Q: How does a nanobody grip a surface where aromatic and aliphatic side chains lie among glycines, polar groups and charges?

A: It has to cover the greasy patches without burying polar groups unpartnered. Here that surface belongs to a lipocalin-like domain-containing protein from Flavobacteriales. None of these binders has been made or assayed, so every structure and outcome is a prediction.

Q: The target sequence is: MKFYLLILCALFLSCSEVKNTEPITSQWEFISINEGERSEVDAKMLNNINAEYGTGTLEFKDDLSFSSLGSKNKSEGTYTLKNNILVMQYSNLPEPIKFNYSVVDKKYLLLRNTDGKKLTWLYKKSK

The starting nanobody is: EVQLLESGGGLVQPGGSLRLSCAASGRTRGIYSMAWFRQAPGKERELVSEIEYNGSTNYADSVKGRFTISRDNSKNTLYLQMNSLKPEDTAVYYCNALRLSHSGYFYYWGQGTLVTVSS

The two are predicted to dock like this:
């Protein structure tokens, strides 16, 4: 299968492409869930705390497993990465959740829903 | 844990109306969206309509203009007003809720209520 770079830059002086140069395999501390598709991190996102979502960590491992553990719930499953698409198959769900992802400033993980929900999940690297 | 209890299904003539209700209980403050799905015999379950916590709605093309979704947040109750019913609307209708948390998505389902539109 051939992969083609889709460039939708007709109205801008430069073509911007989100490249994920940092490995996702790490521990990530949950910060917030935000409305809209976000590619940058700002103070509003960092302070958008909702107690109903709780606190916790998300870990992606080299064996393609992930786990999340924290104050409200725990979850686990398997994942795949291809280009900027993260596919997470939760063990408690029948269908995977697909995200467009990016790592910002080598320290923030942004997961943007691709399933019609306009949400961005913000995490911060733990270690 | 969210518990969902549907009511309001039944037998109705073509062109008639029904109103479905879904009462949510348990940990309802984290509900991000609620929805109606339906499953006719021999078919896959399909989304009928969804309403998000901010009031945004969407509808399957087959029900636009005939069905109206609404939610009473003070009662944690979801409604589906079904007008101009057709035989192809015959299905089991399921209530669905989505909760978000730091660890992901949590979906909850009711047991369903049967709607039969007589030919």
């Amino acid at each position: 299968m051939k992969f083609y770079l889709l460039i939708l830059c007709a109205l801008f002086l430069s073509c911007s492409e989100v490249k994920n140069t940092e490995p996702i395999t790490s521990q990530w501390e949950f910060i917030s869930i935000n409305e809209g598709e976000r590619s940058e991190v700002d103070a509003k996102m960092l302070n958008n705390i909702n107690a109903e979502y709780g606190t916790g960590t998300l870990e992606f491992k080299d064996d393609l497993s992930f786990s999340s553990l924290g104050s409200k719930n725990k979850s686990e499953g398997t994942y795949t990465l291809k280009n900027n698409i993260l596919v997470m198959q939760y063990s408690n769900l029948p269908e995977p959740i697909k995200f467009n992802y990016s790592v910002v400033d080598k320290k923030y993980l942004l997961l943007r829903n691709t399933d019609g929900k306009k949400l961005t999940w913000l995490y911060k690297k733990s270690k | 844990e969210v518990q969902l209890l549907e009511s309001g299904g039944g037998l109705v003539q073509p062109g008639g109306s029904l109103r479905l209700s879904c009462a949510a209980s348990g940990r309802t403050r984290g509900i991000y969206s609620m929805a109606w799905f339906r499953q006719a015999p021999g078919k896959e379950r399909e989304l009928v309509s969804e309403i998000e916590y901010n009031g945004s709605t969407n509808y399957a093309d087959s029900v636009k203009g005939r069905f109206t979704i609404s939610r009473d947040n003070s009662k944690n109750t979801l409604y589906l007003q079904m007008n101009s019913l057709k035989p192809e609307d015959t299905a089991v209708y399921y209530c669905n809720a989505l909760r978000l948390s730091h660890s992901g998505y949590f979906y909850y389902w009711g047991q369903g209520t049967l709607v039969t539109v007589s030919s």

Numbering runs sequentially along each chain, without an antibody scheme. Each candidate is made from the best design so far and compared with it. What do p.Tyr32Phe in CDR1 and p.Ser101Pro in CDR3 do together?

A: The candidate is predicted to bind much more weakly. Tyr32 originally lies against the target's Lys117 and Leu119, and Ser101 hydrogen-bonds to its Asn73. Both hydroxyls go and proline constrains the backbone, but no reliable pose emerges to show which change matters.

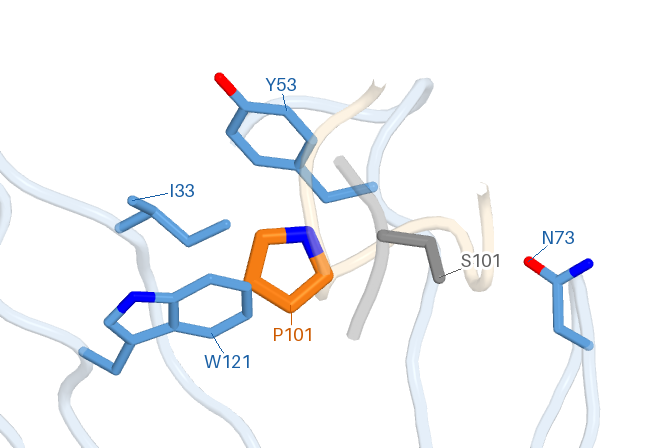
The p.Ser101Pro mutation laid onto the earlier pose, with the old side chain gray, the new one orange, and target Ile33, Tyr53, Asn73 and Trp121 blue. Only one of the repeated predictions is pictured each time, with dashes for its possible hydrogen bonds; only those that persist from model to model count as bonds in the text.

Q: What about p.Leu100Ile with p.Phe106His, both in CDR3?

A: Predicted binding is about the same, so neither is kept. Isoleucine covers the target's Ile33, Tyr53 and Trp121 as leucine does. His106 stays against target Asn73 and adds a hydrogen bond to it, without evident benefit.

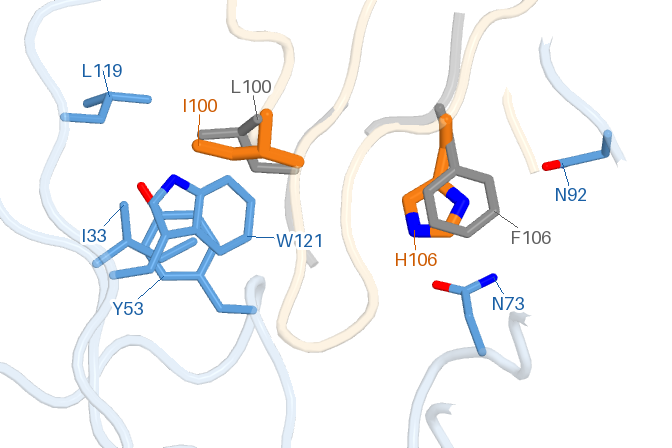
The p.Leu100Ile and p.Phe106His mutations, with target Ile33, Tyr53, Asn73 and Trp121.

Q: And p.Tyr32Leu with p.Glu50Val, the latter in CDR2?

A: This pair is predicted to bind far more weakly. It removes the ring beside target Lys117 and Leu119, along with an acid that only grazes that lysine. The resulting pose is too uncertain to separate their effects.

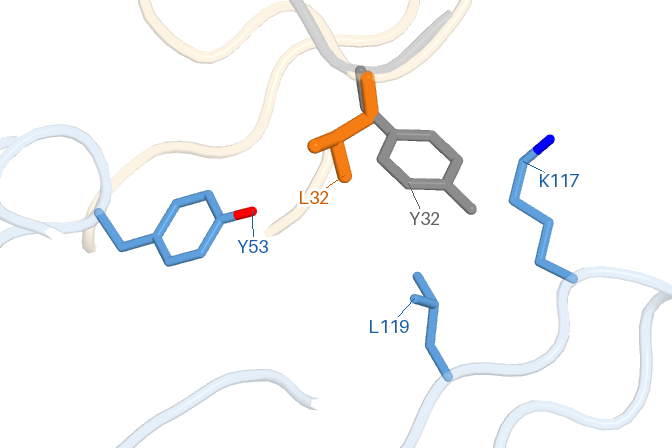
The p.Tyr32Leu mutation laid onto the earlier pose, near target Tyr53, Lys117 and Leu119.

Q: What does p.His102Tyr do in CDR3?

A: It is predicted to bind more tightly and becomes the best design so far. Histidine rests on the target's Phe30, its Gly54 to Gly56 stretch and Gly70, pairing backbone to backbone with its Tyr53. Tyrosine keeps these contacts, extends to target Ser68 and Leu69, and hydrogen-bonds to Ser68 and the Gly70 backbone. Glycines leave the main chain exposed, so a larger flat ring probably covers this surface better.

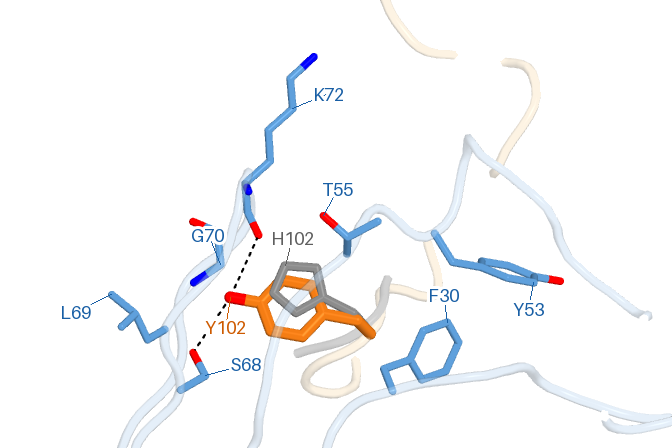
The p.His102Tyr mutation, with target Phe30, Tyr53, Ser68, Leu69 and Gly70.

Q: How does p.Ser101Asn fare next door?

A: Much weaker binding is predicted. Serine now hydrogen-bonds to the backbone of target Tyr53, whereas asparagine bonds to target Asn73 and, through its own backbone, to Trp121. Meanwhile the binder's Tyr102 loses target Ser68, suggesting that the longer side chain unsettles the neighbouring ring.

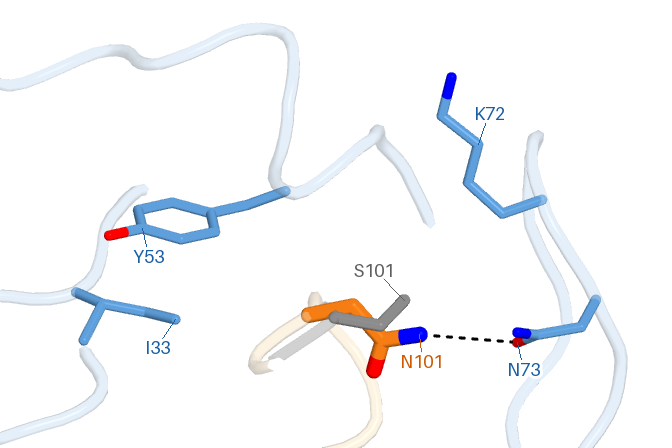
The p.Ser101Asn mutation, with target Ile33, Tyr53, Lys72 and Asn73.

Q: Further along CDR3, what of p.Ser103His with p.Gly104Ser?

A: Predicted binding hardly changes, and the pair is set aside. His103 trades serine's hydrogen bonds to target Asn73 and Ser75 for packing against Leu58, Ser68 and Tyr90, plus a further bond to Tyr90. Position 104 still only brushes the target. The pose shifts, and gains may offset losses.

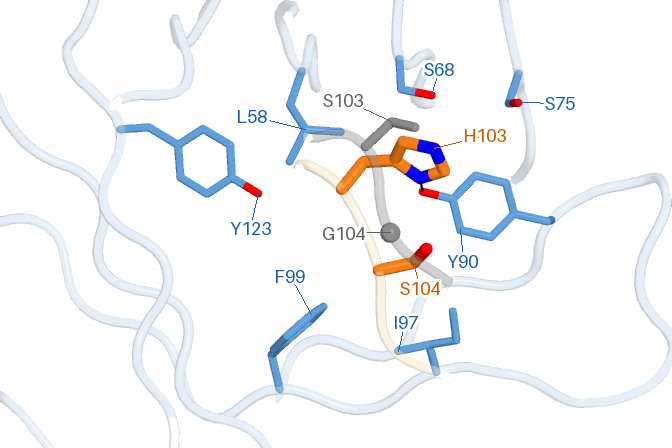
The p.Ser103His and p.Gly104Ser mutations, with target Leu58, Ser68, Ser75 and Tyr90.

Q: What happens with p.Tyr102Asp and p.Tyr108Leu, also in CDR3?

A: The candidate is expected to bind far more weakly. Aspartate keeps the backbone pairing with target Tyr53 but no longer reaches Ser68 or Leu69, and it puts a charge beside Phe30, which is plausibly costly. Leu108 also forfeits tyrosine's hydrogen bond to target Asn73, so either mutation could contribute.

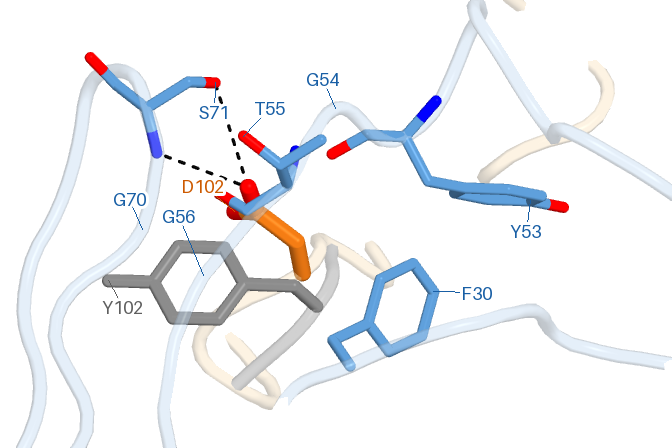
The p.Tyr102Asp mutation, with target Phe30, Tyr53, Thr55, Gly70 and Ser71.

Q: And the CDR3 pair p.Tyr105Pro and p.Phe106Leu?

A: It leaves predicted binding roughly level and is not retained. Tyr105 lies against the target's Ile97, Lys117 and Trp121 and hydrogen-bonds to Asn113 and Asp115. Proline makes only nonpolar contacts, with Ile97, Phe99 and Trp121, hinting that those hydrogen bonds are dispensable. Leu106 leaves phenylalanine's place by target Asn73 and Lys74 and just grazes Leu93.

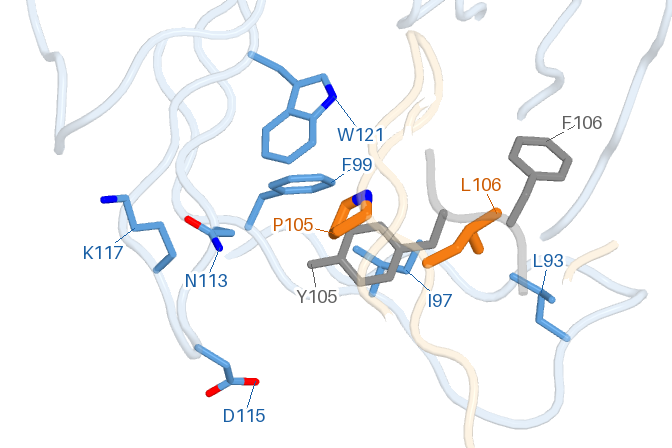
The p.Tyr105Pro and p.Phe106Leu mutations, with target Leu93, Ile97, Phe99, Asn113 and Trp121.

Q: What about p.Gly30Asp in CDR1 with p.Leu100Phe?

A: Together they are predicted to bind much more weakly. Phe100 keeps target Tyr53 and Trp121 but swaps Ile33 for Leu119 as the pose moves. The ring may fit poorly, though Asp30, which like glycine only skims target Glu52, also brings two negative charges near each other.

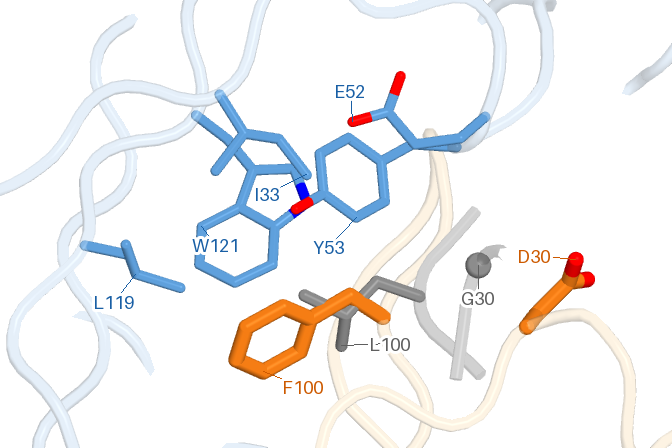
The p.Leu100Phe and p.Gly30Asp mutations, with target Ile33, Glu52, Tyr53, Leu119 and Trp121.

Q: How about p.Leu100Tyr with p.Ser101Gly?

A: The prediction is for far weaker binding. Tyr100 contacts target Tyr53 and Leu119 but gives up leucine's packing on Ile33 and Trp121. Gly101 loses serine's bond to the target's Tyr53 backbone, bonding to Trp121 instead. Extra bulk, a looser loop or both could be responsible.

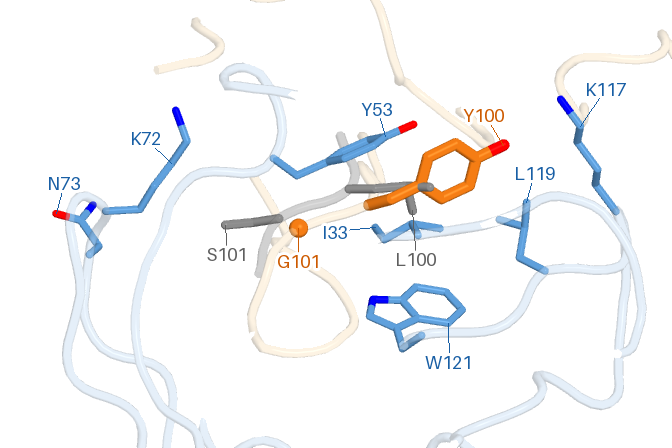
The p.Leu100Tyr and p.Ser101Gly mutations, with target Ile33, Tyr53, Leu119 and Trp121.

Q: What follows from p.Tyr32Val with p.Tyr102His?

A: This candidate is predicted to bind much more weakly, and it has no dependable pose. It removes the ring beside target Lys117 and shrinks the one over Phe30. The starting design does adopt a pose with histidine at 102, so the valine probably contributes.

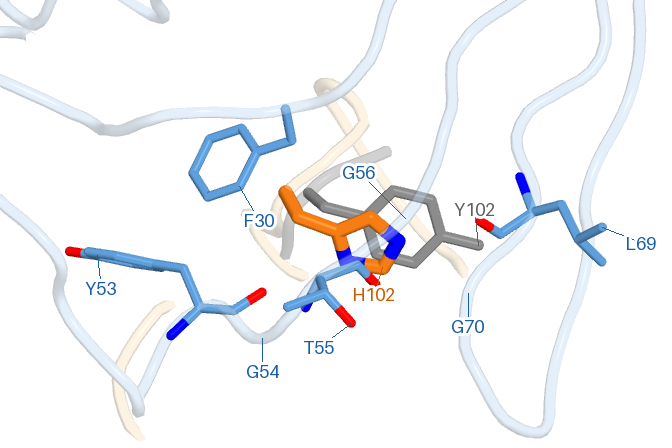
The p.Tyr102His mutation, with target Phe30, Tyr53, Thr55, Leu69 and Gly70.

Q: And p.Tyr32Pro alone?

A: It is predicted to bind about as tightly, and tyrosine stays. Proline abandons the contacts with target Lys117 and Leu119, but in a shifted pose the binder's Glu52 forms a salt bridge with Lys117 and its Leu100 reaches Leu119. That may compensate, so the ring at 32 is apparently not essential.

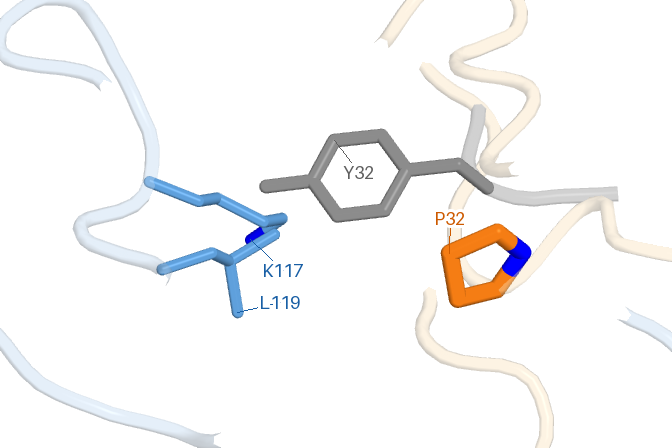
The p.Tyr32Pro mutation, with target Lys117 and Leu119.

Q: What does p.Ser103Gly do?

A: It is predicted to bind far more weakly. The backbone bond to target Tyr90 survives, but the bonds to Asn73 and Ser75 go, as does the binder's Tyr102 bond to target Ser68. Histidine is tolerated here in the earlier pair, so the trouble may be having no side chain to steady the loop.

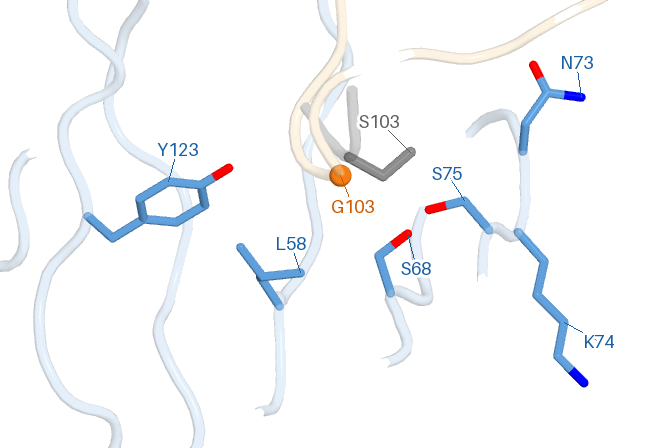
The p.Ser103Gly mutation, with target Ser68, Asn73 and Ser75.

Q: What about p.Tyr102Leu?

A: Predicted binding is much weaker, with no trustworthy pose. Leucine is hydrophobic but branched, and it has no hydroxyl. It presumably cannot reproduce tyrosine's flat fit over target Phe30 and the glycines, or its hydrogen bonding there.

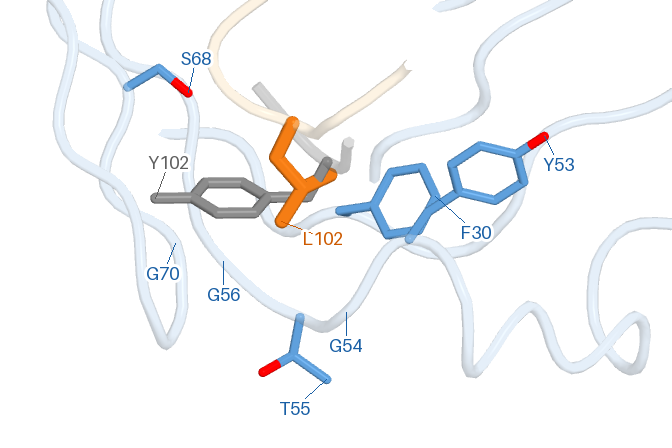
The p.Tyr102Leu mutation, with target Phe30, Gly54, Gly56, Ser68 and Gly70.

Q: And p.Tyr102Trp?

A: There is little predicted difference, so tyrosine remains. Tryptophan covers target Phe30 and Gly54 to Gly56 and preserves the Tyr53 backbone pairing. It exchanges Leu69 and Gly70 for Thr57 and Leu58, and hydrogen-bonds to Ser71 and the Thr55 backbone. A large ring with a polar group seems to suit this surface.

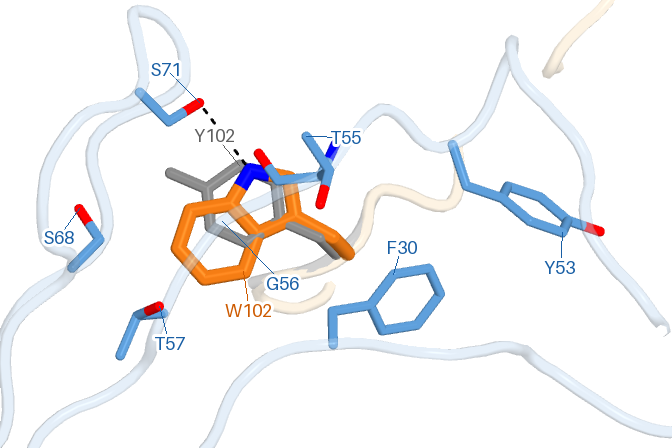
The p.Tyr102Trp mutation, with target Phe30, Tyr53, Thr55, Thr57 and Ser71.

Q: How do p.Asn54Asp in CDR2 and p.Tyr105Leu fare?

A: The candidate is predicted to bind more tightly, and both mutations enter the best design so far. Leu105 gives up tyrosine's hydrogen bonds to target Asn113 and Asp115 and nestles against Phe99, Asn113 and Trp121. As the pose shifts, the binder's Glu50 and Glu52 form salt bridges with target Lys117, and its Tyr32 bonds to target Glu35. Position 54 has no lasting contact before or after, but its new charge could act at a distance, so neither mutation earns sole credit.

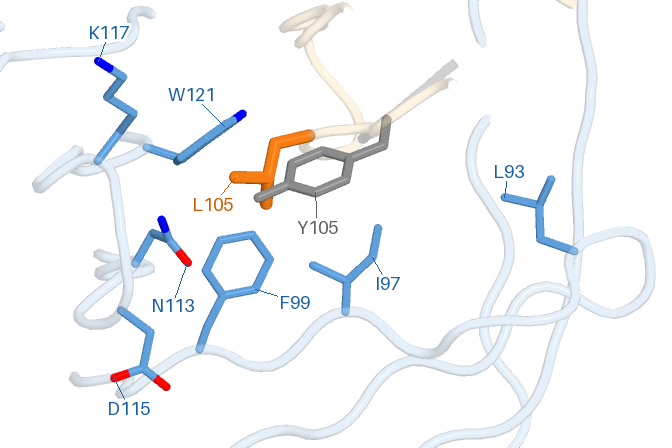
The p.Tyr105Leu mutation, with target Phe99, Asn113, Asp115, Lys117 and Trp121.

Q: From there, what about p.Tyr102His with p.Phe106Met?

A: The pair is predicted to bind more weakly. Histidine keeps target Phe30, Thr55 and Gly56 but falls short of Ser68, Leu69 and Gly70. Phe106 now lies against the target's Tyr90, Leu93 and Ile97, whereas methionine makes no steady contact. Both losses of coverage plausibly count.

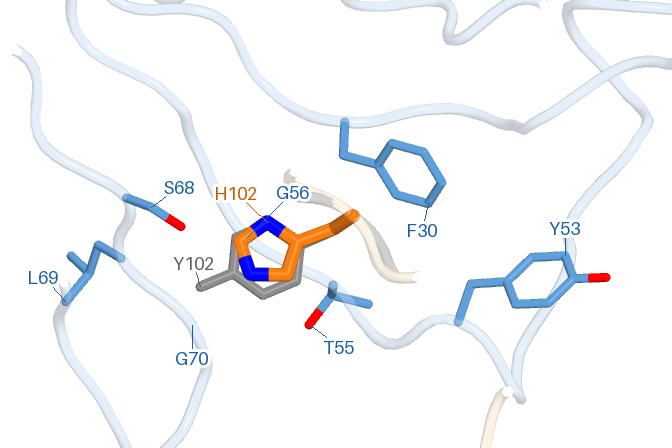
The p.Tyr102His mutation, with target Phe30, Thr55, Ser68, Leu69 and Gly70.

Q: And p.Tyr32Ile with p.Leu105Phe?

A: Far weaker binding is predicted, and no pose is convincing. Isoleucine cannot supply tyrosine's hydrogen bond to target Glu35, and phenylalanine may crowd leucine's place by target Phe99 and Trp121. Neither explanation can be checked separately.

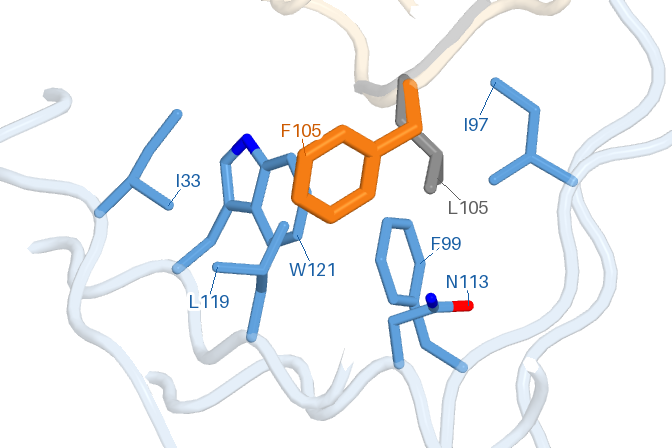
The p.Leu105Phe mutation laid onto the earlier pose, near target Phe99, Asn113 and Trp121.

Q: Which design is best overall?

A: The one carrying p.Asn54Asp, p.His102Tyr and p.Tyr105Leu. It has a confidently modelled interface and is predicted to bind much more tightly than the start.

Its sequence is: EVQLLESGGGLVQPGGSLRLSCAASGRTRGIYSMAWFRQAPGKERELVSEIEYDGSTNYADSVKGRFTISRDNSKNTLYLQMNSLKPEDTAVYYCNALRLSYSGLFYYWGQGTLVTVSS

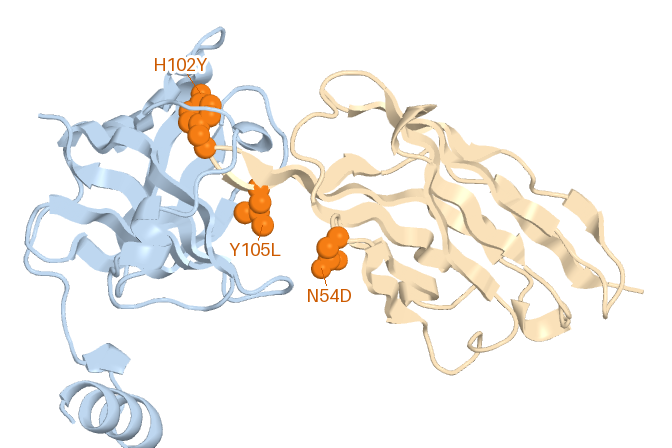
The whole final complex, with the target pale blue, the binder pale orange, and side chains that differ from the start as orange spheres.

Q: What does this target want from a binder?

A: The predictions favor an interface carried by CDR3. Position 102 wants tyrosine or tryptophan over target Phe30 and the glycines, with its backbone paired to target Tyr53. Around the ring, they favor serine at 101 and a side chain at 103. The target's hydrophobic patches suit leucine or isoleucine at 100, against Ile33, Tyr53 and Trp121; leucine at 105, against Phe99 and Trp121; and, in the final pose, phenylalanine at 106, against Tyr90, Leu93 and Ile97. Among the polar contacts, the binder's Glu50 and Glu52 meet target Lys117, its Arg29 meets target Glu52, and its Tyr32 bonds to target Glu35.

The predictions argue most directly against leucine or histidine at 102, asparagine at 101 and glycine at 103. Rings at 100, aspartate at 102, and phenylalanine, leucine, valine or isoleucine at 32 also look unfavorable, though each appears only alongside another mutation.